# Side-chain replacements in a nanobody designed against a cold-shock domain protein

Target, a cold-shock domain (CSD)-containing protein from an unclassified Acidobacteriota bacterium: MTGIVKKIDAQGFGIIDGADGSKVPFIRSDVMNRHILEPGQKVIFSVRRVKDQAFAENVVVMREQHNW

Starting nanobody: QVQLQESGGGLVQAGGSLRLSCAASGSDVIEYYLGWYRQAPGKEREFVAGINVFGRTLYADSVKGRFTISRDNDTVYLQMNSLKPEDTAVYYCAAIPFESFSPGATPDYWGQGTQVTVSS

Folding the sequences together gives this model.
Amino acid sequence: MTGIVKKIDAQGFGIIDGADGSKVPFIRSDVMNRHILEPGQKVIFSVRRVKDQAFAENVVVMREQHNW
Amino acid sequence: QVQLQESGGGLVQAGGSLRLSCAASGSDVIEYYLGWYRQAPGKEREFVAGINVFGRTLYADSVKGRFTISRDNDTVYLQMNSLKPEDTAVYYCAAIPFESFSPGATPDYWGQGTQVTVSS
Repeated sequence: MTGIVKKIDAQGFGIIDGADGSKVPFIRSDVMNRHILEPGQKVIFSVRRVKDQAFAENVVVMREQHNW
Repeated sequence: QVQLQESGGGLVQAGGSLRLSCAASGSDVIEYYLGWYRQAPGKEREFVAGINVFGRTLYADSVKGRFTISRDNDTVYLQMNSLKPEDTAVYYCAAIPFESFSPGATPDYWGQGTQVTVSS
């Protein structure tokens, strides 16, 4: 799934605005590339559900320019 | 938009237990830490405990080891054990923006409050 980083707190908790309109929480330890995350960055991620709550995992920041 | 409804307050003897509940609703609940504050007569409102959607918790030192906050979807619980007369207060459920969460942060939303009275 793709989305845009909406919020990140100082403890490394964040919210992604998913492309499907969902709000998906994530933690910085689930971010695969070592970028400093900022609001407005495009990401790709997997969704894991726990008790009907969706969480993002395997979060990767997408490059703004893609050579294909 | 977050709406908060507390329940579970009451009168209890010192050493006893109570469990408070807070039902949270609204489109933005996921973006908040949910927590509890309390206000004793003649005192300022103080932070008690908070929990985020990931289950990460924070407690005031005065309640550590005695109170346990937990979350089940949009309902937050405060299990209060080994209650003391000093725990007597109105307890408020609150929603704190998670990007601003700290014991001194001002919540964006408050519940109506529930009275907890601990008699000696």

The site lay mostly on the target's strands, where hydrophobic residues such as Phe13, Ile15, Pro25, Ile27 and Phe55 sat alongside Lys7, Asp9, Lys23 and Gln53. Loops contributed Gln11, Lys51 and Asp52. Numbering is sequential along each chain rather than by an antibody scheme.

All structures and binding changes were computed, not measured. Each trial altered the nanobody and was compared with the current lead, initially the starting design, which had no reliable placement on the target.

## Trial 1: Glu27, Tyr52, Asn53 and Met98

Glutamate in place of Ser27, tyrosine in place of Asn52, asparagine in place of Val53 and methionine in place of Phe98 together reduced predicted binding. These replacements spanned all three binding loops (CDRs). Neither design could be positioned with confidence, so contacts offered no explanation, and the set was dropped.

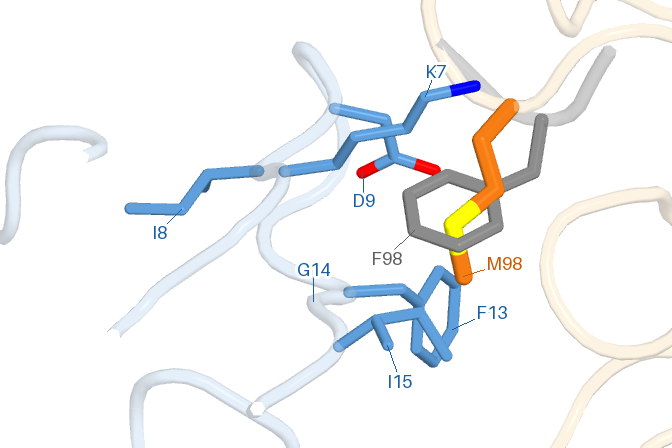
Methionine in place of Phe98 near target Lys7, Asp9 and Phe13, with the old side chain gray, the new one orange and target residues blue. In every panel, a dashed line is a polar contact in that particular model; a bond that most other predictions lack is treated as absent in the text.

## Trial 2: methionine in place of Phe98

Alone, this CDR3 replacement left predicted binding essentially unchanged. A defined pose did emerge, with Met98 lying against target Lys7, Asp9, Phe13, Gly14 and Ile15, but the starting design remained the current lead.

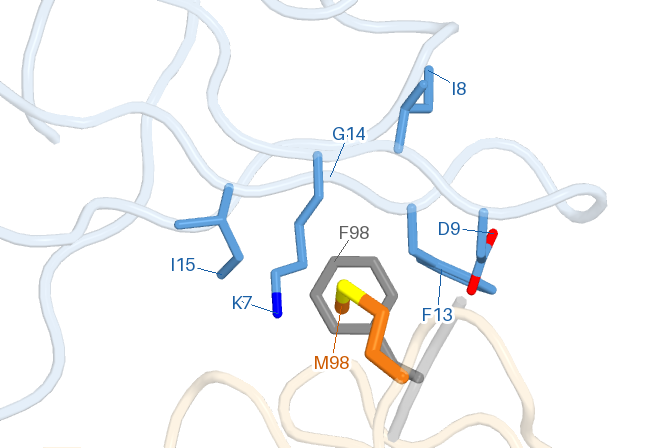
Methionine in place of Phe98, with target Lys7, Asp9, Phe13 and Ile15.

## Trial 3: glutamine in place of Arg56

Predicted binding was about the same with glutamine at this CDR2 position. The replacement removed a positive charge but left the binding arrangement uncertain, and it was not kept.

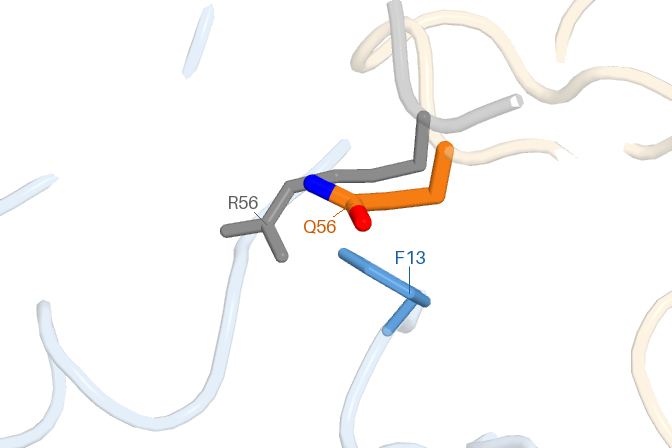
Glutamine in place of Arg56, with target Phe13.

## Trial 4: glutamine in place of Glu99

This CDR3 replacement made no appreciable difference to predicted binding. Without a dependable pose, the role of the negative charge could not be judged. Glu99 stayed.

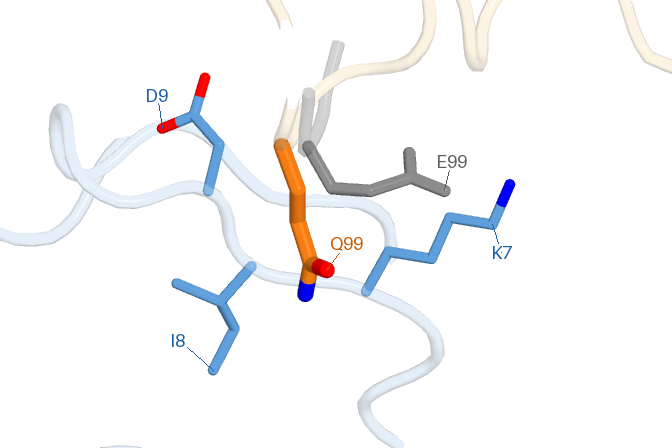
Glutamine in place of Glu99, with target Lys7, Ile8 and Asp9.

## Trial 5: Tyr28, Phe30, Met98 and Ala103

With tyrosine in place of Asp28, phenylalanine in place of Ile30, methionine in place of Phe98 and alanine in place of Pro103, the nanobody was predicted to bind more tightly. It also acquired a defined pose. In CDR1, Tyr28 rested against target Lys23, while Phe30 covered target Ile15, Lys23, Pro25 and Gln53. In CDR3, Met98 met target Lys7, Ile8, Asp9, Phe13 and Gly14, whereas Ala103 made no lasting contact.

Burial of nonpolar surface probably helped, although this trial could not apportion the credit. All four replacements entered the current lead.

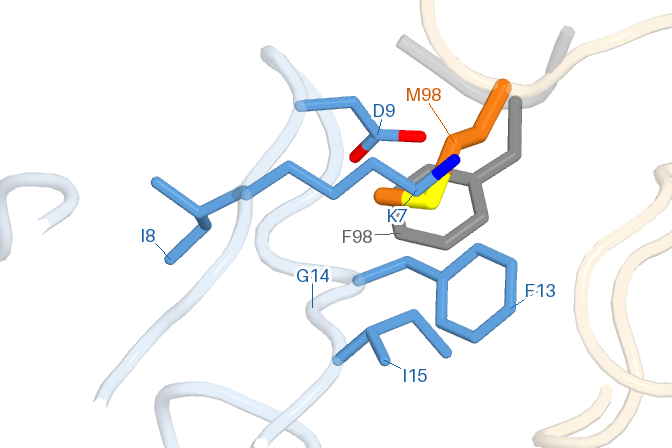
Methionine in place of Phe98, with target Lys7, Ile8, Asp9 and Phe13.

## Trial 6: valine in place of Phe30

The valine variant was predicted to bind more weakly and was discarded. Phe30 had spanned target Ile15, Lys23, Pro25 and Gln53, and without it the pose became uncertain. Valine was probably too short to cover that patch.

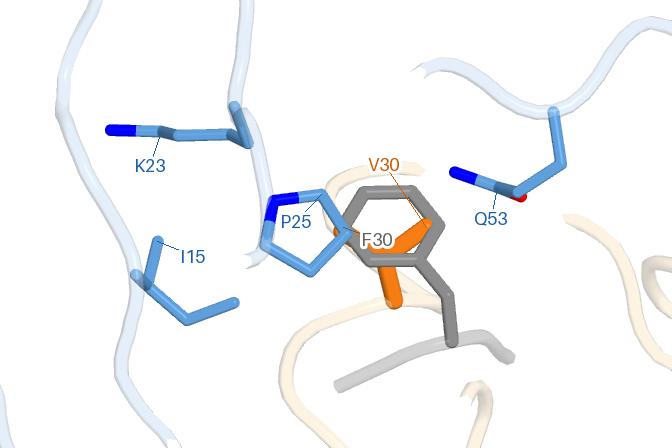
Valine in place of Phe30, with target Ile15, Lys23, Pro25 and Gln53.

## Trial 7: phenylalanine in place of Met98

Restoring phenylalanine reduced predicted binding. No reliable pose remained, suggesting that flexible methionine followed the surface around target Asp9, Phe13 and Gly14 better than a rigid ring. Met98 was retained, though its benefit depended on context, since it had brought no clear gain in the starting design.

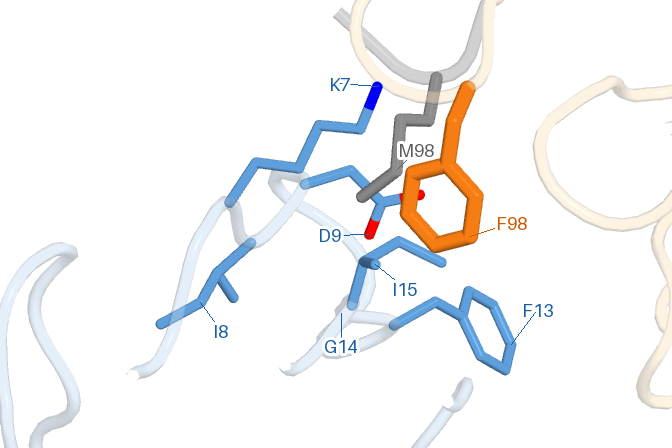
Phenylalanine in place of Met98, with target Lys7, Asp9, Phe13 and Gly14.

## Trial 8: phenylalanine in place of Tyr33

By the model, this CDR1 variant was far less likely to bind. Tyr33 had hydrogen-bonded to target Asp9 and leaned against both it and target Phe13. Removing only the hydroxyl left the pose unresolved, implying that the hydrogen bond was an important anchor. Tyr33 stayed.

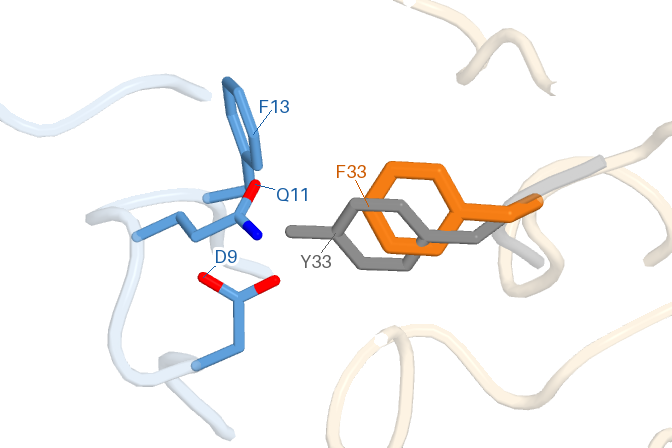
Phenylalanine in place of Tyr33, with target Asp9, Gln11 and Phe13.

## Trial 9: glycine in place of Phe54

Predicted binding fell sharply with glycine at this CDR2 position. Phe54 had nestled among target Phe13, Pro25, Phe26, Ile27 and Phe55, whereas the variant had no convincing placement. Glycine presumably left this hydrophobic patch uncovered and may have loosened the loop. It was rejected.

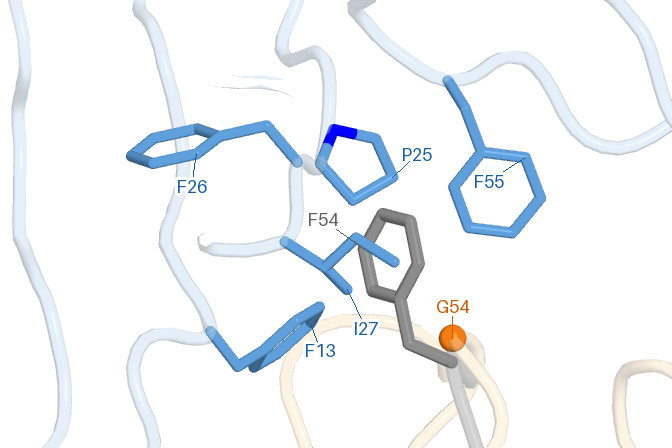
Glycine in place of Phe54, with target Phe13, Pro25, Ile27 and Phe55.

## Trial 10: Phe28, Ser30, Arg33 and Leu54

A variant with phenylalanine in place of Tyr28, serine in place of Phe30, arginine in place of Tyr33 and leucine in place of Phe54 was predicted to bind much worse. It gave no trustworthy pose and was discarded. Losing rings that had met target Phe13, Ile15 and Pro25 plausibly contributed, but no single replacement could be blamed.

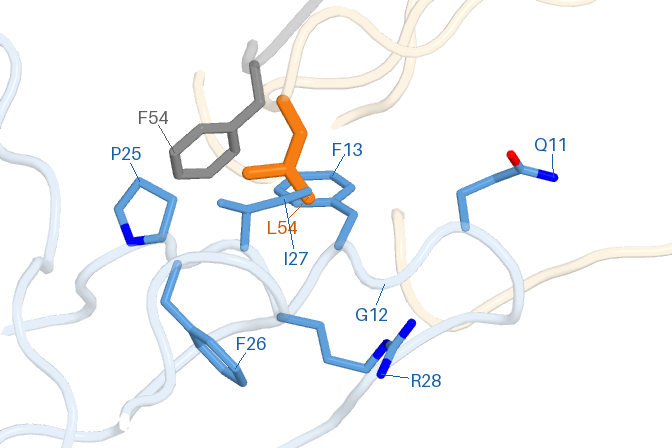
Leucine in place of Phe54, with the variant laid onto the earlier design's pose near target Phe13, Pro25 and Ile27.

## Trial 11: aspartate in place of Tyr28

The return to aspartate was predicted to weaken binding. Tyr28 had lain against target Lys23, and the variant could not be placed reliably. Although aspartate can pair with lysine, a ring against that side chain apparently served better, so Tyr28 stayed.

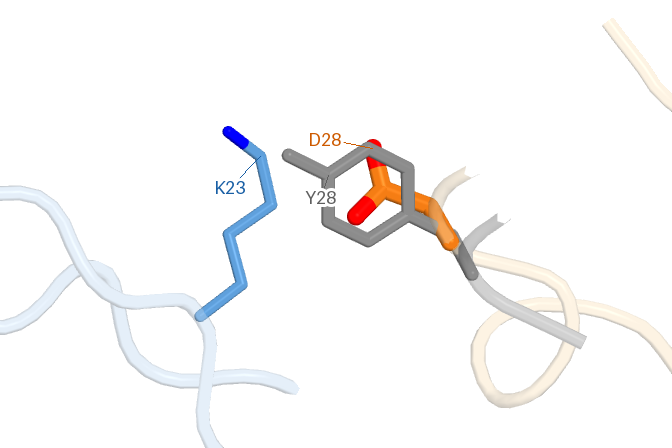
Aspartate in place of Tyr28, with target Lys23.

## Trial 12: asparagine in place of Thr57

Predicted binding was greatly improved by this CDR2 replacement, which joined the current lead. Neither threonine nor asparagine touched the target consistently, although the nanobody's framework residue Asn73 gained contact with target Gln53. A shift in loop shape or binding angle was possible, but the contacts did not explain so large a gain.

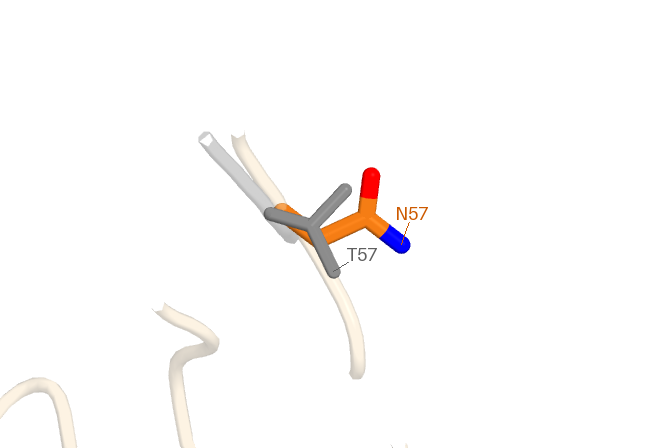
Asparagine in place of Thr57, with no target residue close enough to be drawn.

## Trial 13: glutamine in place of Arg56

In the current lead, glutamine here was predicted to tighten binding, and it was carried forward. Arg56 had rested against target Ile27. Gln56 kept that contact, reached target Gln11 and hydrogen-bonded to its backbone. The shorter, neutral amide probably suited this edge of the site, an advantage not seen in trial 3, when the pose was undefined.

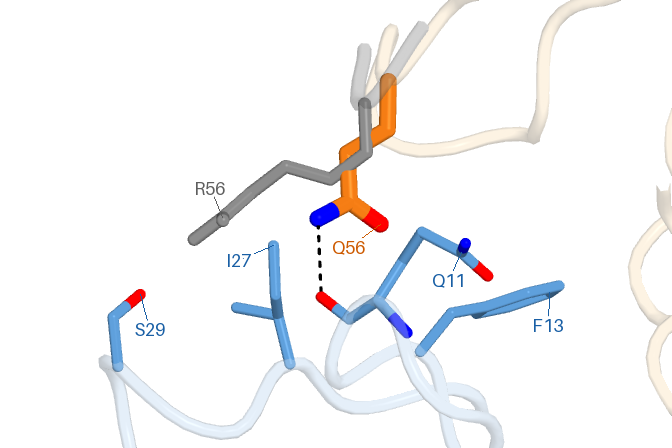
Glutamine in place of Arg56, with target Gln11, Phe13 and Ile27.

## Trial 14: tryptophan in place of Phe30

The tryptophan variant was predicted to bind far more weakly and was rejected. Trp30 still met target Ile15, Lys23, Pro25 and Gln53, but the nanobody lost both the salt bridge from its Glu31 to target Lys7 and the contact from its Asn73 to target Gln53. The larger ring probably displaced neighboring parts of the interface.

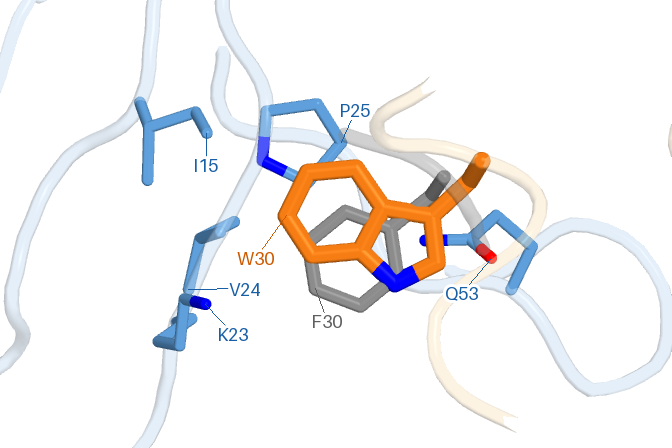
Tryptophan in place of Phe30, with target Ile15, Lys23, Pro25 and Gln53.

## Trial 15: leucine in place of Phe30

Leucine reduced predicted binding, so Phe30 stayed. Leu30 retained target Pro25 and Gln53 but no longer reached Ile15 or Lys23, and the nanobody's Met98 also lost touch with target Ile15. With valine and tryptophan, this result suggested that the patch suited a flat side chain of phenylalanine's size.

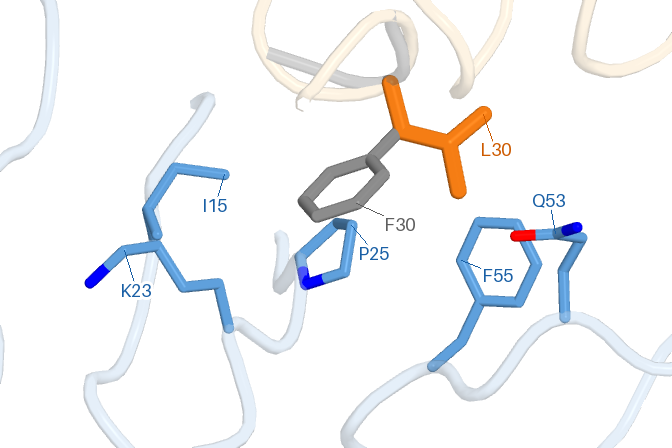
Leucine in place of Phe30, with target Ile15, Lys23, Pro25 and Gln53.

## Trial 16: asparagine in place of Tyr33

Asparagine made the nanobody much less likely to bind, by the model, and was not adopted. In the current lead, Tyr33 hydrogen-bonded to target Asp9 and Gln11 while resting on target Phe13. The variant had no settled pose. Asparagine was polar but probably lacked the necessary reach and ring surface.

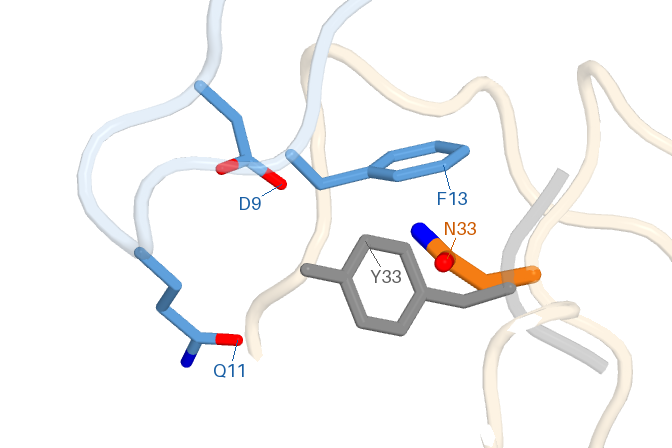
Asparagine in place of Tyr33, with target Asp9, Gln11 and Phe13.

## The final design and what the predictions favor

The best design came from trial 13 and carried Tyr28, Phe30, Gln56, Asn57, Met98 and Ala103. It had a confidently modelled interface and was predicted to bind far better than the start.

Final nanobody: QVQLQESGGGLVQAGGSLRLSCAASGSYVFEYYLGWYRQAPGKEREFVAGINVFGQNLYADSVKGRFTISRDNDTVYLQMNSLKPEDTAVYYCAAIPMESFSAGATPDYWGQGTQVTVSS

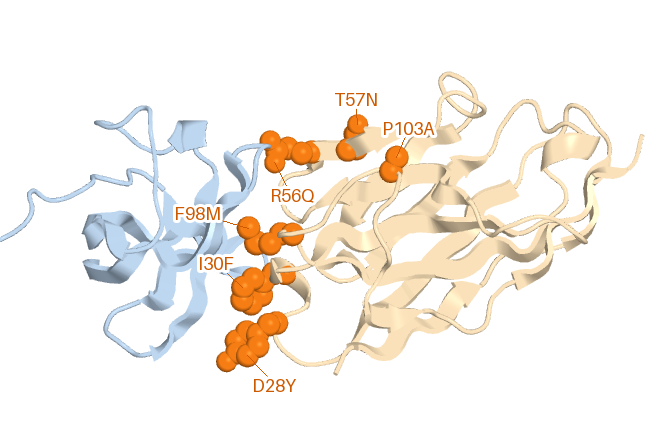
The final complex, with the target pale blue, the binder pale orange and side chains that differ from the start as orange spheres.

The predictions favored close nonpolar coverage of the target's strands. This came from the nanobody's Phe54 beside target Phe13, Ile27 and Phe55, Phe30 over target Ile15 and Pro25, flexible Met98 near target Gly14, and Tyr28 against target Lys23. The nanobody's Asn52 and Val53 also lay against target Phe13.

Among polar groups, the predictions favored Tyr33, with both ring and hydroxyl, facing target Asp9 and Gln11, and Gln56 reaching the backbone of target Gln11. The nanobody's Glu31 and Glu99 formed salt bridges with target Lys7, and its Asp72 with target Lys51, though none was tested in the final pose. Asn57 was strongly favored for unclear reasons, while the contribution of Ala103 was never isolated.

By the same predictions, a binder should avoid aspartate at 28, smaller aliphatic side chains or tryptophan at 30, loss of the hydroxyl or ring at 33, glycine at 54 and phenylalanine at 98.